A lysine projects from one helix of the target, a DUF721 domain-containing protein from candidate-phyla bacteria, and in the starting complex it meets two loops of a nanobody at once. Its hydrocarbon stem offers a surface for packing, while its charged tip offers hydrogen bonds and a salt bridge. All structures here are computed, and the effects on binding are estimates that no experiment has tested.

Target sequence: MSLQKLSNLLPENITELRTNAQIEGAQVCQLWNDYAKQFFLKTISEGHEAINFRDGVLTILISEAAFADEINNQKHKIMASVNHALGKNMVVSVRFRS

Starting nanobody, numbered sequentially rather than by an antibody scheme: QVQLQESGGGLVQAGGSLRLSCAASGTIHSILLAGWYRQAPGKERELVASILFDGSTRYADSVKGRFTISRDNAKNTVYLQMNSLKPEDTAVYYCAVLIFGVYGPQGEYDYWGQGTQVTVSS

The lysine is the target's K77, approached by the binder's CDR1 and CDR3. CDR2 lies against the target's Y35, Q38, S81 and H84. Each mutant is made from the running best, initially the starting nanobody, and compared with it.

## L98Q in CDR3

The L98Q mutant looks, in the prediction, like a far worse binder than the running best. The binder's L98 packs against the target's K77, whereas with glutamine no reliable complex emerges. A polar amide is presumably a poor substitute for leucine beside the lysine's hydrocarbon stem.

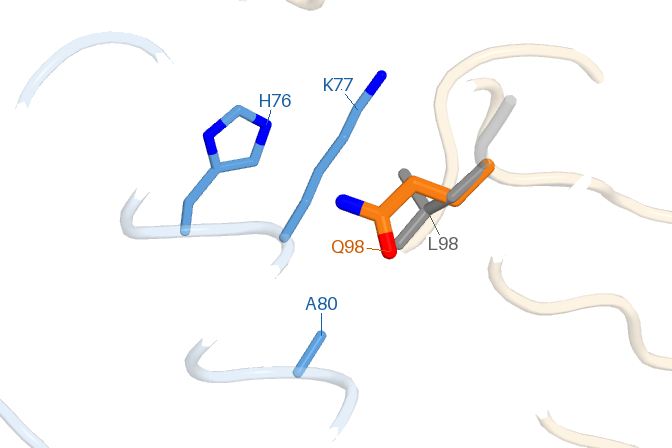
L98Q laid onto the earlier pose, with the old side chain gray, the new one orange and the target's H76, K77 and A80 blue. Here and below, any dashes link polar atoms that lie close in one sampled model; a bond that most other predictions lack is treated as absent in the text.

## F100I in CDR3

The F100I mutant is predicted to bind much less tightly. The binder's F100 rests on the target's Q38 and F39, and the isoleucine version cannot be placed with confidence. Both side chains are hydrophobic, which suggests that the ring's reach or flat face matters.

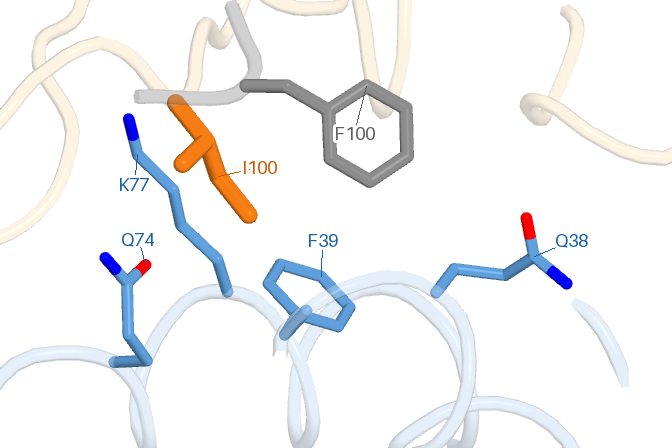
F100I laid onto the earlier pose, near the target's Q38, F39, Q74 and K77.

## L52Y in CDR2

For L52Y, the computed outlook is strongly negative. The binder's L52 nestles among the target's Y35, S81 and H84, but tyrosine leaves the binding arrangement uncertain. Its long, rigid ring may not fit a space that accommodates leucine.

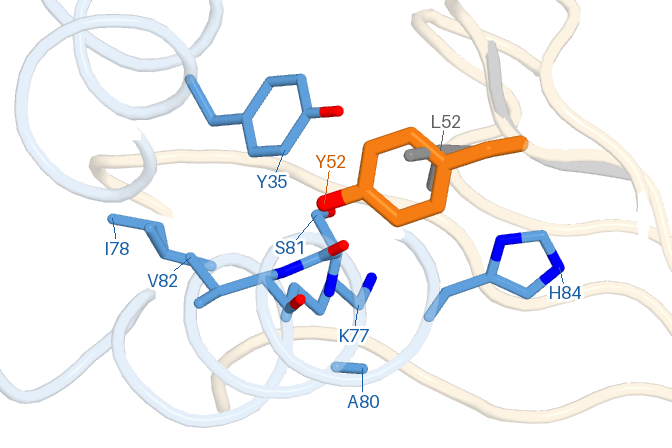
L52Y laid onto the earlier pose, among target residues including Y35, S81 and H84.

## D54L in CDR2

Introduced into the running best, D54L produces a large predicted loss in binding. The binder's D54 lies against the target's Y35 and hydrogen-bonds to it. Leucine cannot make that bond, which may contribute to the mutant's lack of a dependable pose.

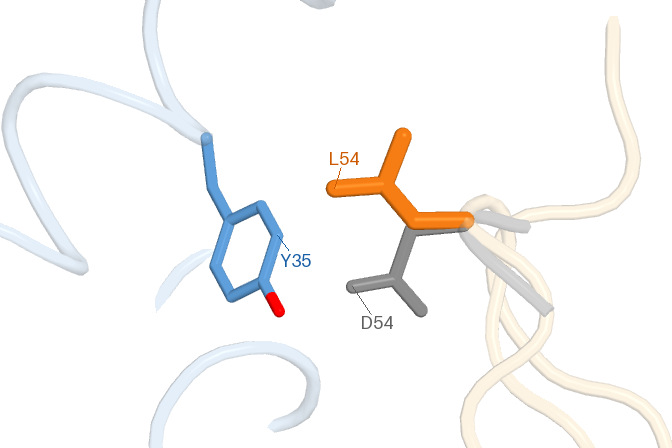
D54L laid onto the earlier pose, beside the target's Y35.

## L32W in CDR1

Modelling makes L32W look like a better binder, and it becomes the running best. The binder's L32 touches the target's F39 and K77. Tryptophan keeps both, adds Y35, Q38 and S81, and hydrogen-bonds to the backbone of K77. Its broad indole, which carries an NH donor, seems well suited to bridging the two helical stretches.

The pose also shifts. The binder's L33 reaches the target's A80, and its S56 bonds to the target's H84 through both backbone and side chain. Meanwhile, binder D54 gives up its bond and packing with target Y35, and binder F100 leaves target Q38.

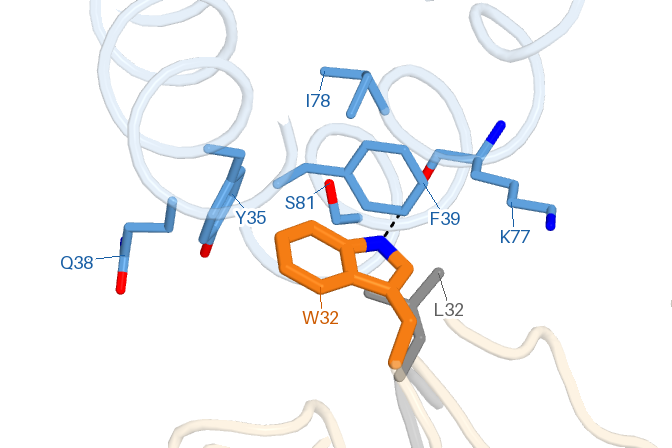
L32W with the target's Y35, Q38, F39, K77, I78 and S81.

## W32I in CDR1

The W32I mutant is expected to bind far less tightly than the running best. Tryptophan's broad packing and hydrogen bond give way to glancing contact with the target's H76 and A80. The pose moves, bringing binder F53 onto target F39 but undoing the contacts that the binder's L33 and S56 had gained. Like leucine, isoleucine appears too small to span this surface.

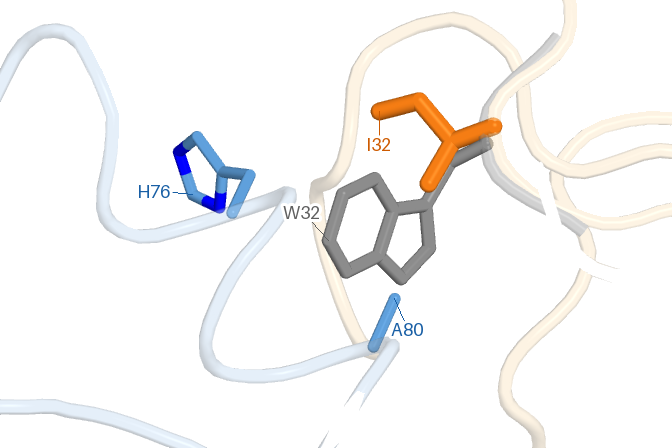
W32I, with the old binder laid onto the new pose, near the target's H76 and A80.

## Y103F in CDR3

The predicted outlook for Y103F is neutral, so tyrosine stays. In the running best, the binder's Y103 hydrogen-bonds to the target's E70 and packs against E70 and Q74. Phenylalanine loses the bond and lies against N73 and Q74 instead. Either the hydroxyl contributes little or the new packing offsets its removal.

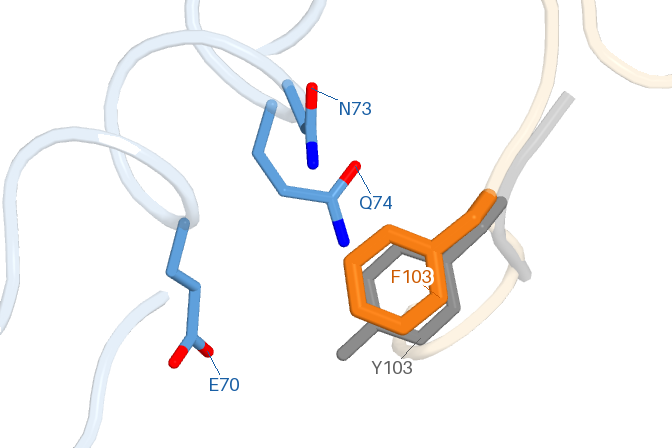
Y103F beside the target's E70, N73 and Q74.

## L52R in CDR2

Placed in the running best, L52R brings a steep drop in predicted binding. Leucine's packing against the target's Y35, S81 and H84 is replaced by no credible arrangement. Arginine, like tyrosine, is longer and more polar, and its charge is probably costly to bury here.

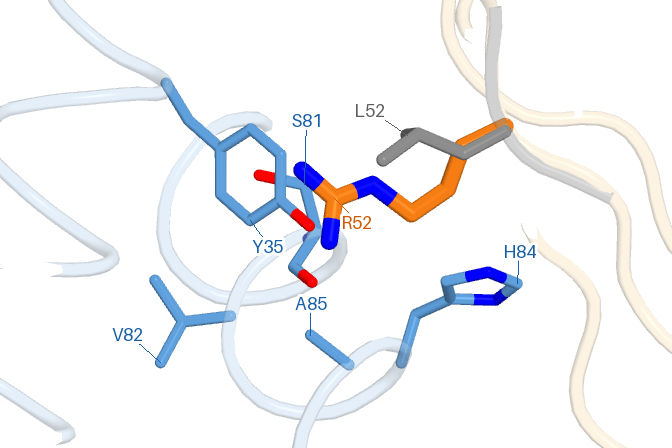
L52R laid onto the earlier pose, among target residues including Y35, S81 and H84.

## I99G in CDR3

In the model, I99G looks like neither a better nor a worse binder, and isoleucine is retained. The binder's I99 hydrogen-bonds to the target's K77 through its backbone, and glycine does the same. The side chain apparently adds little to recognition.

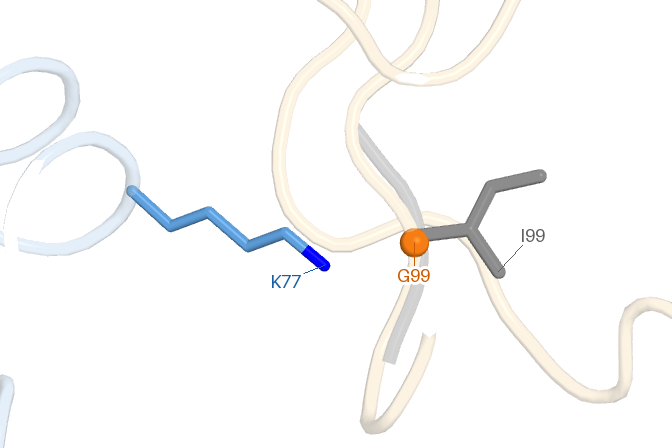
I99G next to the target's K77.

## Y103R in CDR3

The Y103R mutant is predicted to bind more tightly and becomes the running best, with W32 retained. Where tyrosine hydrogen-bonds to the target's E70, arginine forms salt bridges with both D69 and E70. Its packing moves from E70 and Q74 to N73, while the binder's R58 loses a hydrogen bond to the target's N89. Since the two uncharged rings perform alike, the gain plausibly comes from pairing a positive charge with this acidic patch.

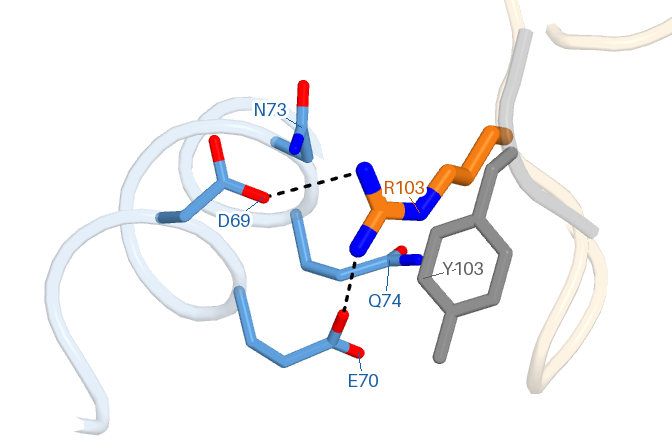
Y103R with the target's D69, E70, N73 and Q74.

## I51T in CDR2

The computed outlook for I51T is essentially unchanged, and the mutation is not carried forward. Isoleucine and threonine each only graze the target's H84, so there is probably little at the interface for this exchange to alter.

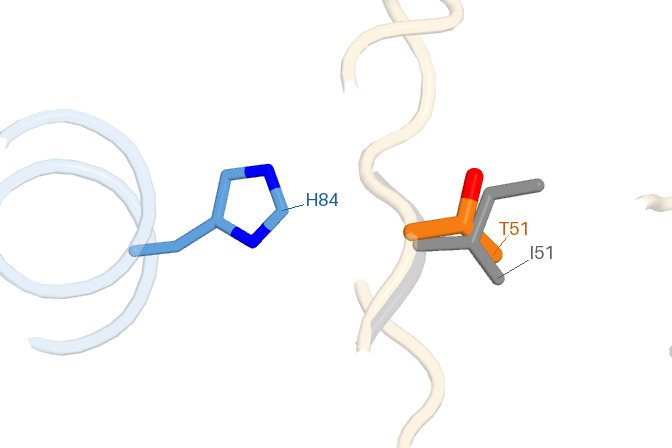
I51T near the target's H84.

## S50P in CDR2

Introducing S50P causes a large loss in predicted binding. The binder's S50 hydrogen-bonds to the target's H84, and the proline mutant has no well-defined placement. Proline removes the hydroxyl and constrains the backbone, and either change could be responsible.

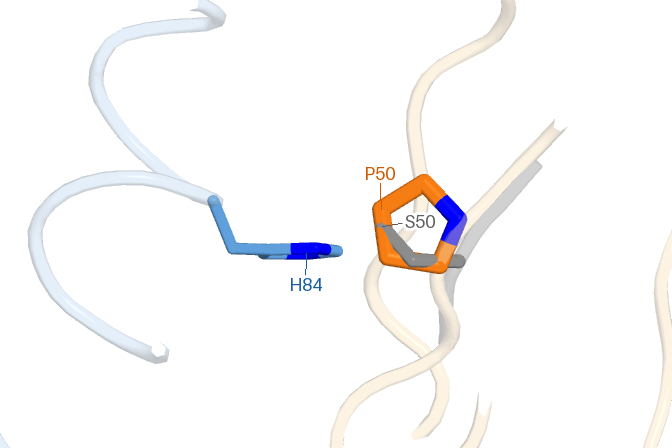
S50P laid onto the earlier pose, beside the target's H84.

## L52Q in CDR2

The L52Q mutant comes out of the modelling as a much worse binder. Leucine's fit among the target's Y35, S81 and H84 again gives way to an unresolved complex. Glutamine is fairly close to leucine in size, so bulk alone is an unlikely explanation. All three replacements tried here add polar groups, suggesting that the pocket prefers a compact hydrocarbon.

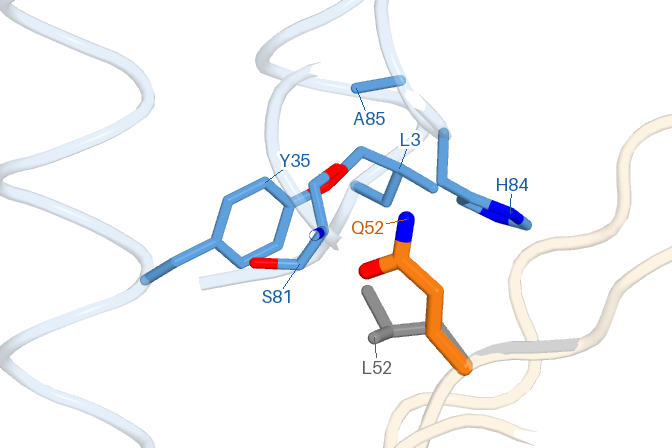
L52Q laid onto the earlier pose, among target residues including Y35, S81 and H84.

## D54S in CDR2

The D54S mutant is expected to bind far more weakly. By now the binder's D54 only brushes the target's Y35 and Q38, and serine brushes Q38 alone, so the local contacts do not explain the loss. Elsewhere, binder S56 loses its side-chain bond to target H84, binder R58 leaves target G87, and binder V102 loses its backbone bond to target Q74. With leucine also disfavored earlier, aspartate may help to hold the loop in shape.

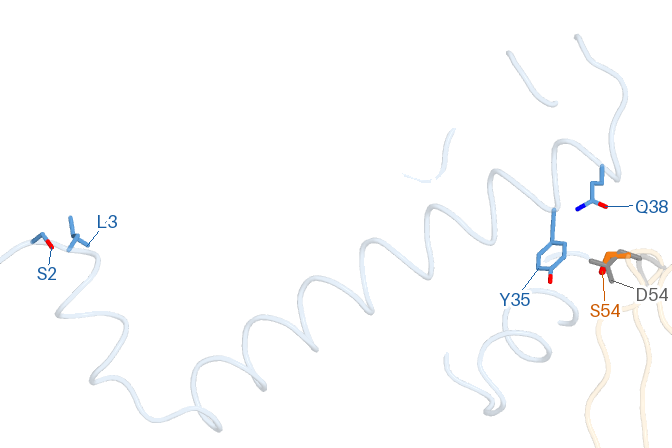
D54S near the target's S2, L3, Y35 and Q38.

## S56D in CDR2

For S56D, the predicted outlook is sharply negative. Serine's backbone and side-chain bonds to the target's H84 are exchanged for a salt bridge to K77 in a shifted pose. Binder L33 leaves target A80, binder R58 leaves target G87, and binder R103 loses its bridge to target E70. The new charge pair seems poor compensation for the interactions it displaces.

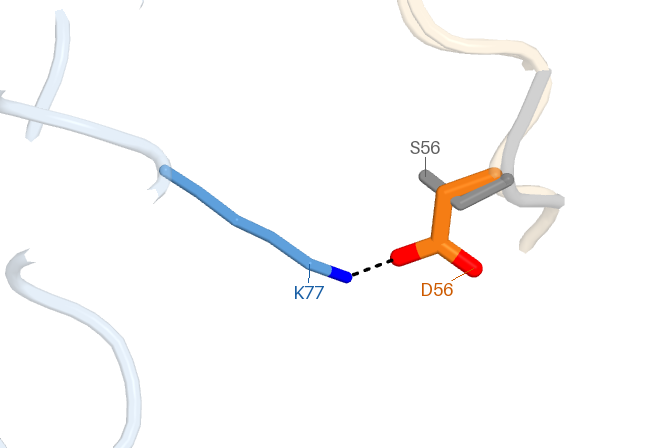
S56D, with the old binder laid onto the new pose, beside the target's K77.

## S50V in CDR2

In the running best, S50V produces a large computed loss in binding. The hydrogen bond to the target's H84 is no longer available, and no trustworthy pose is found. Valine spares the backbone proline's constraint, so their shared result points to a need for serine's hydroxyl, its small size, or both.

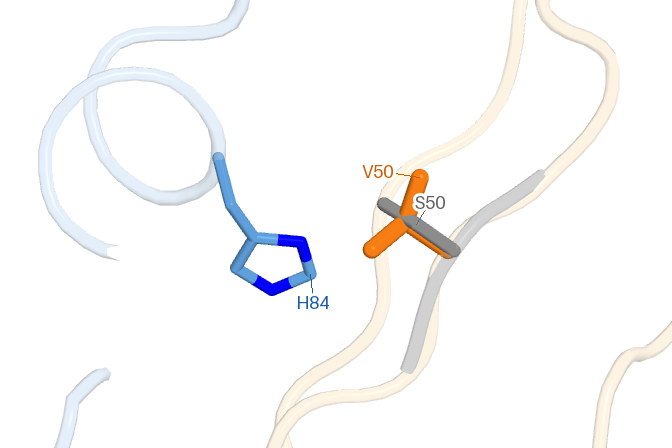
S50V laid onto the earlier pose, beside the target's H84.

## S56P in CDR2

The S56P mutant looks like a far worse binder in the prediction. Proline makes neither of serine's bonds to the target's H84 and scarcely reaches it. Binder S50 gains a backbone bond to H84, and binder F53 packs against the target's Y35 and Q38, evidently without making up the difference. Aspartate forfeits the same pair of bonds, which supports their importance.

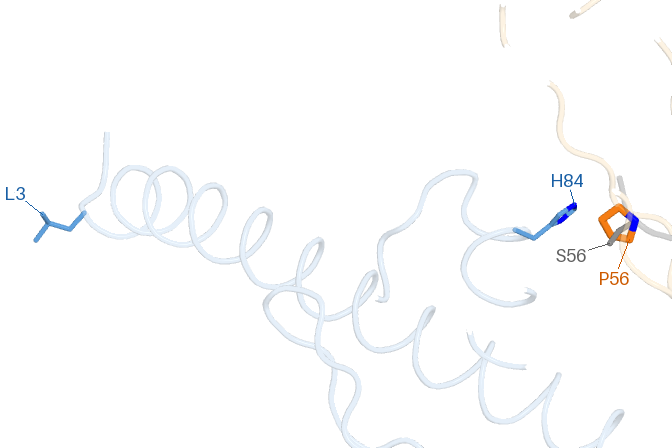
S56P near the target's L3 and H84.

## I99P in CDR3

The I99P mutant is predicted to bind less tightly. Proline keeps the backbone bond to the target's K77, but the binder's V102 loses its backbone bond to the target's Q74. Binder F53 gains packing on target Q38, and binder D110 gains a bond to target H76. Because glycine is tolerated, the penalty probably reflects proline's restriction of the loop rather than the missing isoleucine.

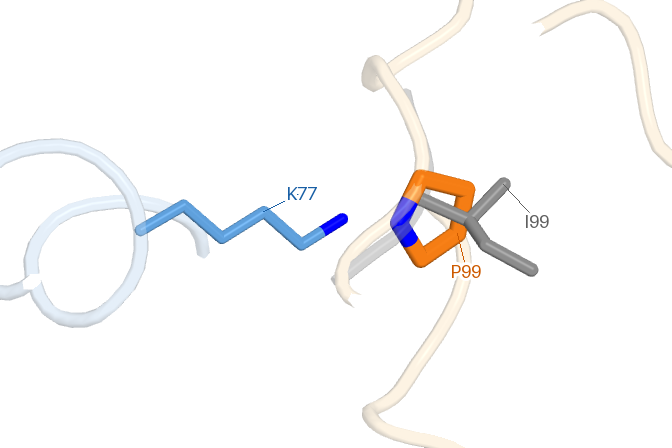
I99P next to the target's K77.

## D110G in CDR3

The modelled outlook for D110G is strongly negative. The binder's D110 forms a salt bridge with the target's K77, and with glycine the complex cannot be reliably located. The lysine's lost charge partner is the likely cause, although extra loop flexibility may contribute.

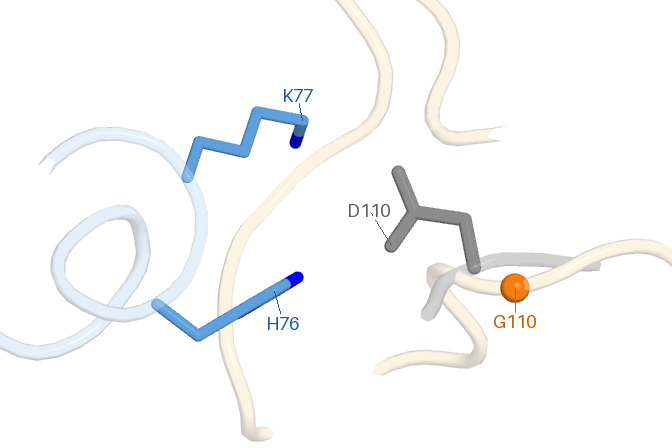
D110G beside the target's H76 and K77.

## What the target favors

The best design carries L32W and Y103R. It has a confidently modelled interface and is predicted to bind far better than the starting nanobody.

Final sequence: QVQLQESGGGLVQAGGSLRLSCAASGTIHSIWLAGWYRQAPGKERELVASILFDGSTRYADSVKGRFTISRDNAKNTVYLQMNSLKPEDTAVYYCAVLIFGVRGPQGEYDYWGQGTQVTVSS

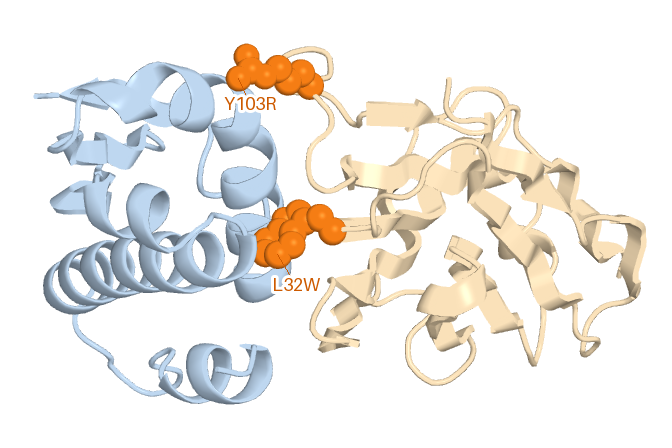
The final complex, with the target pale blue, the binder pale orange and the side chains changed by L32W and Y103R as orange spheres.

The predictions favor a binder that engages every part of the target's K77. The binder's L98 packs against it, D110 pairs with its charge, the backbones of I99 and V102 hydrogen-bond to it, and W32 bonds to its main chain. Aromatic rings suit the adjacent surface, with binder W32 spanning the target's Y35, Q38, F39 and S81, and binder F100 resting on F39.

Around the target's H84, the preference is for small hydroxyl-bearing serines at binder positions 50 and 56 and a compact leucine at 52. The target's acidic D69 and E70 favor arginine at binder position 103. Aspartate is preferred at binder position 54, for reasons the contacts leave unclear, while 51 tolerates threonine and 99 tolerates glycine.

The changes to the binder that the predictions discourage are smaller aliphatic residues at 32 or 100, polar replacements for the leucines at 52 and 98, replacement of the serines at 50 and 56 or the aspartates at 54 and 110, and proline at 99.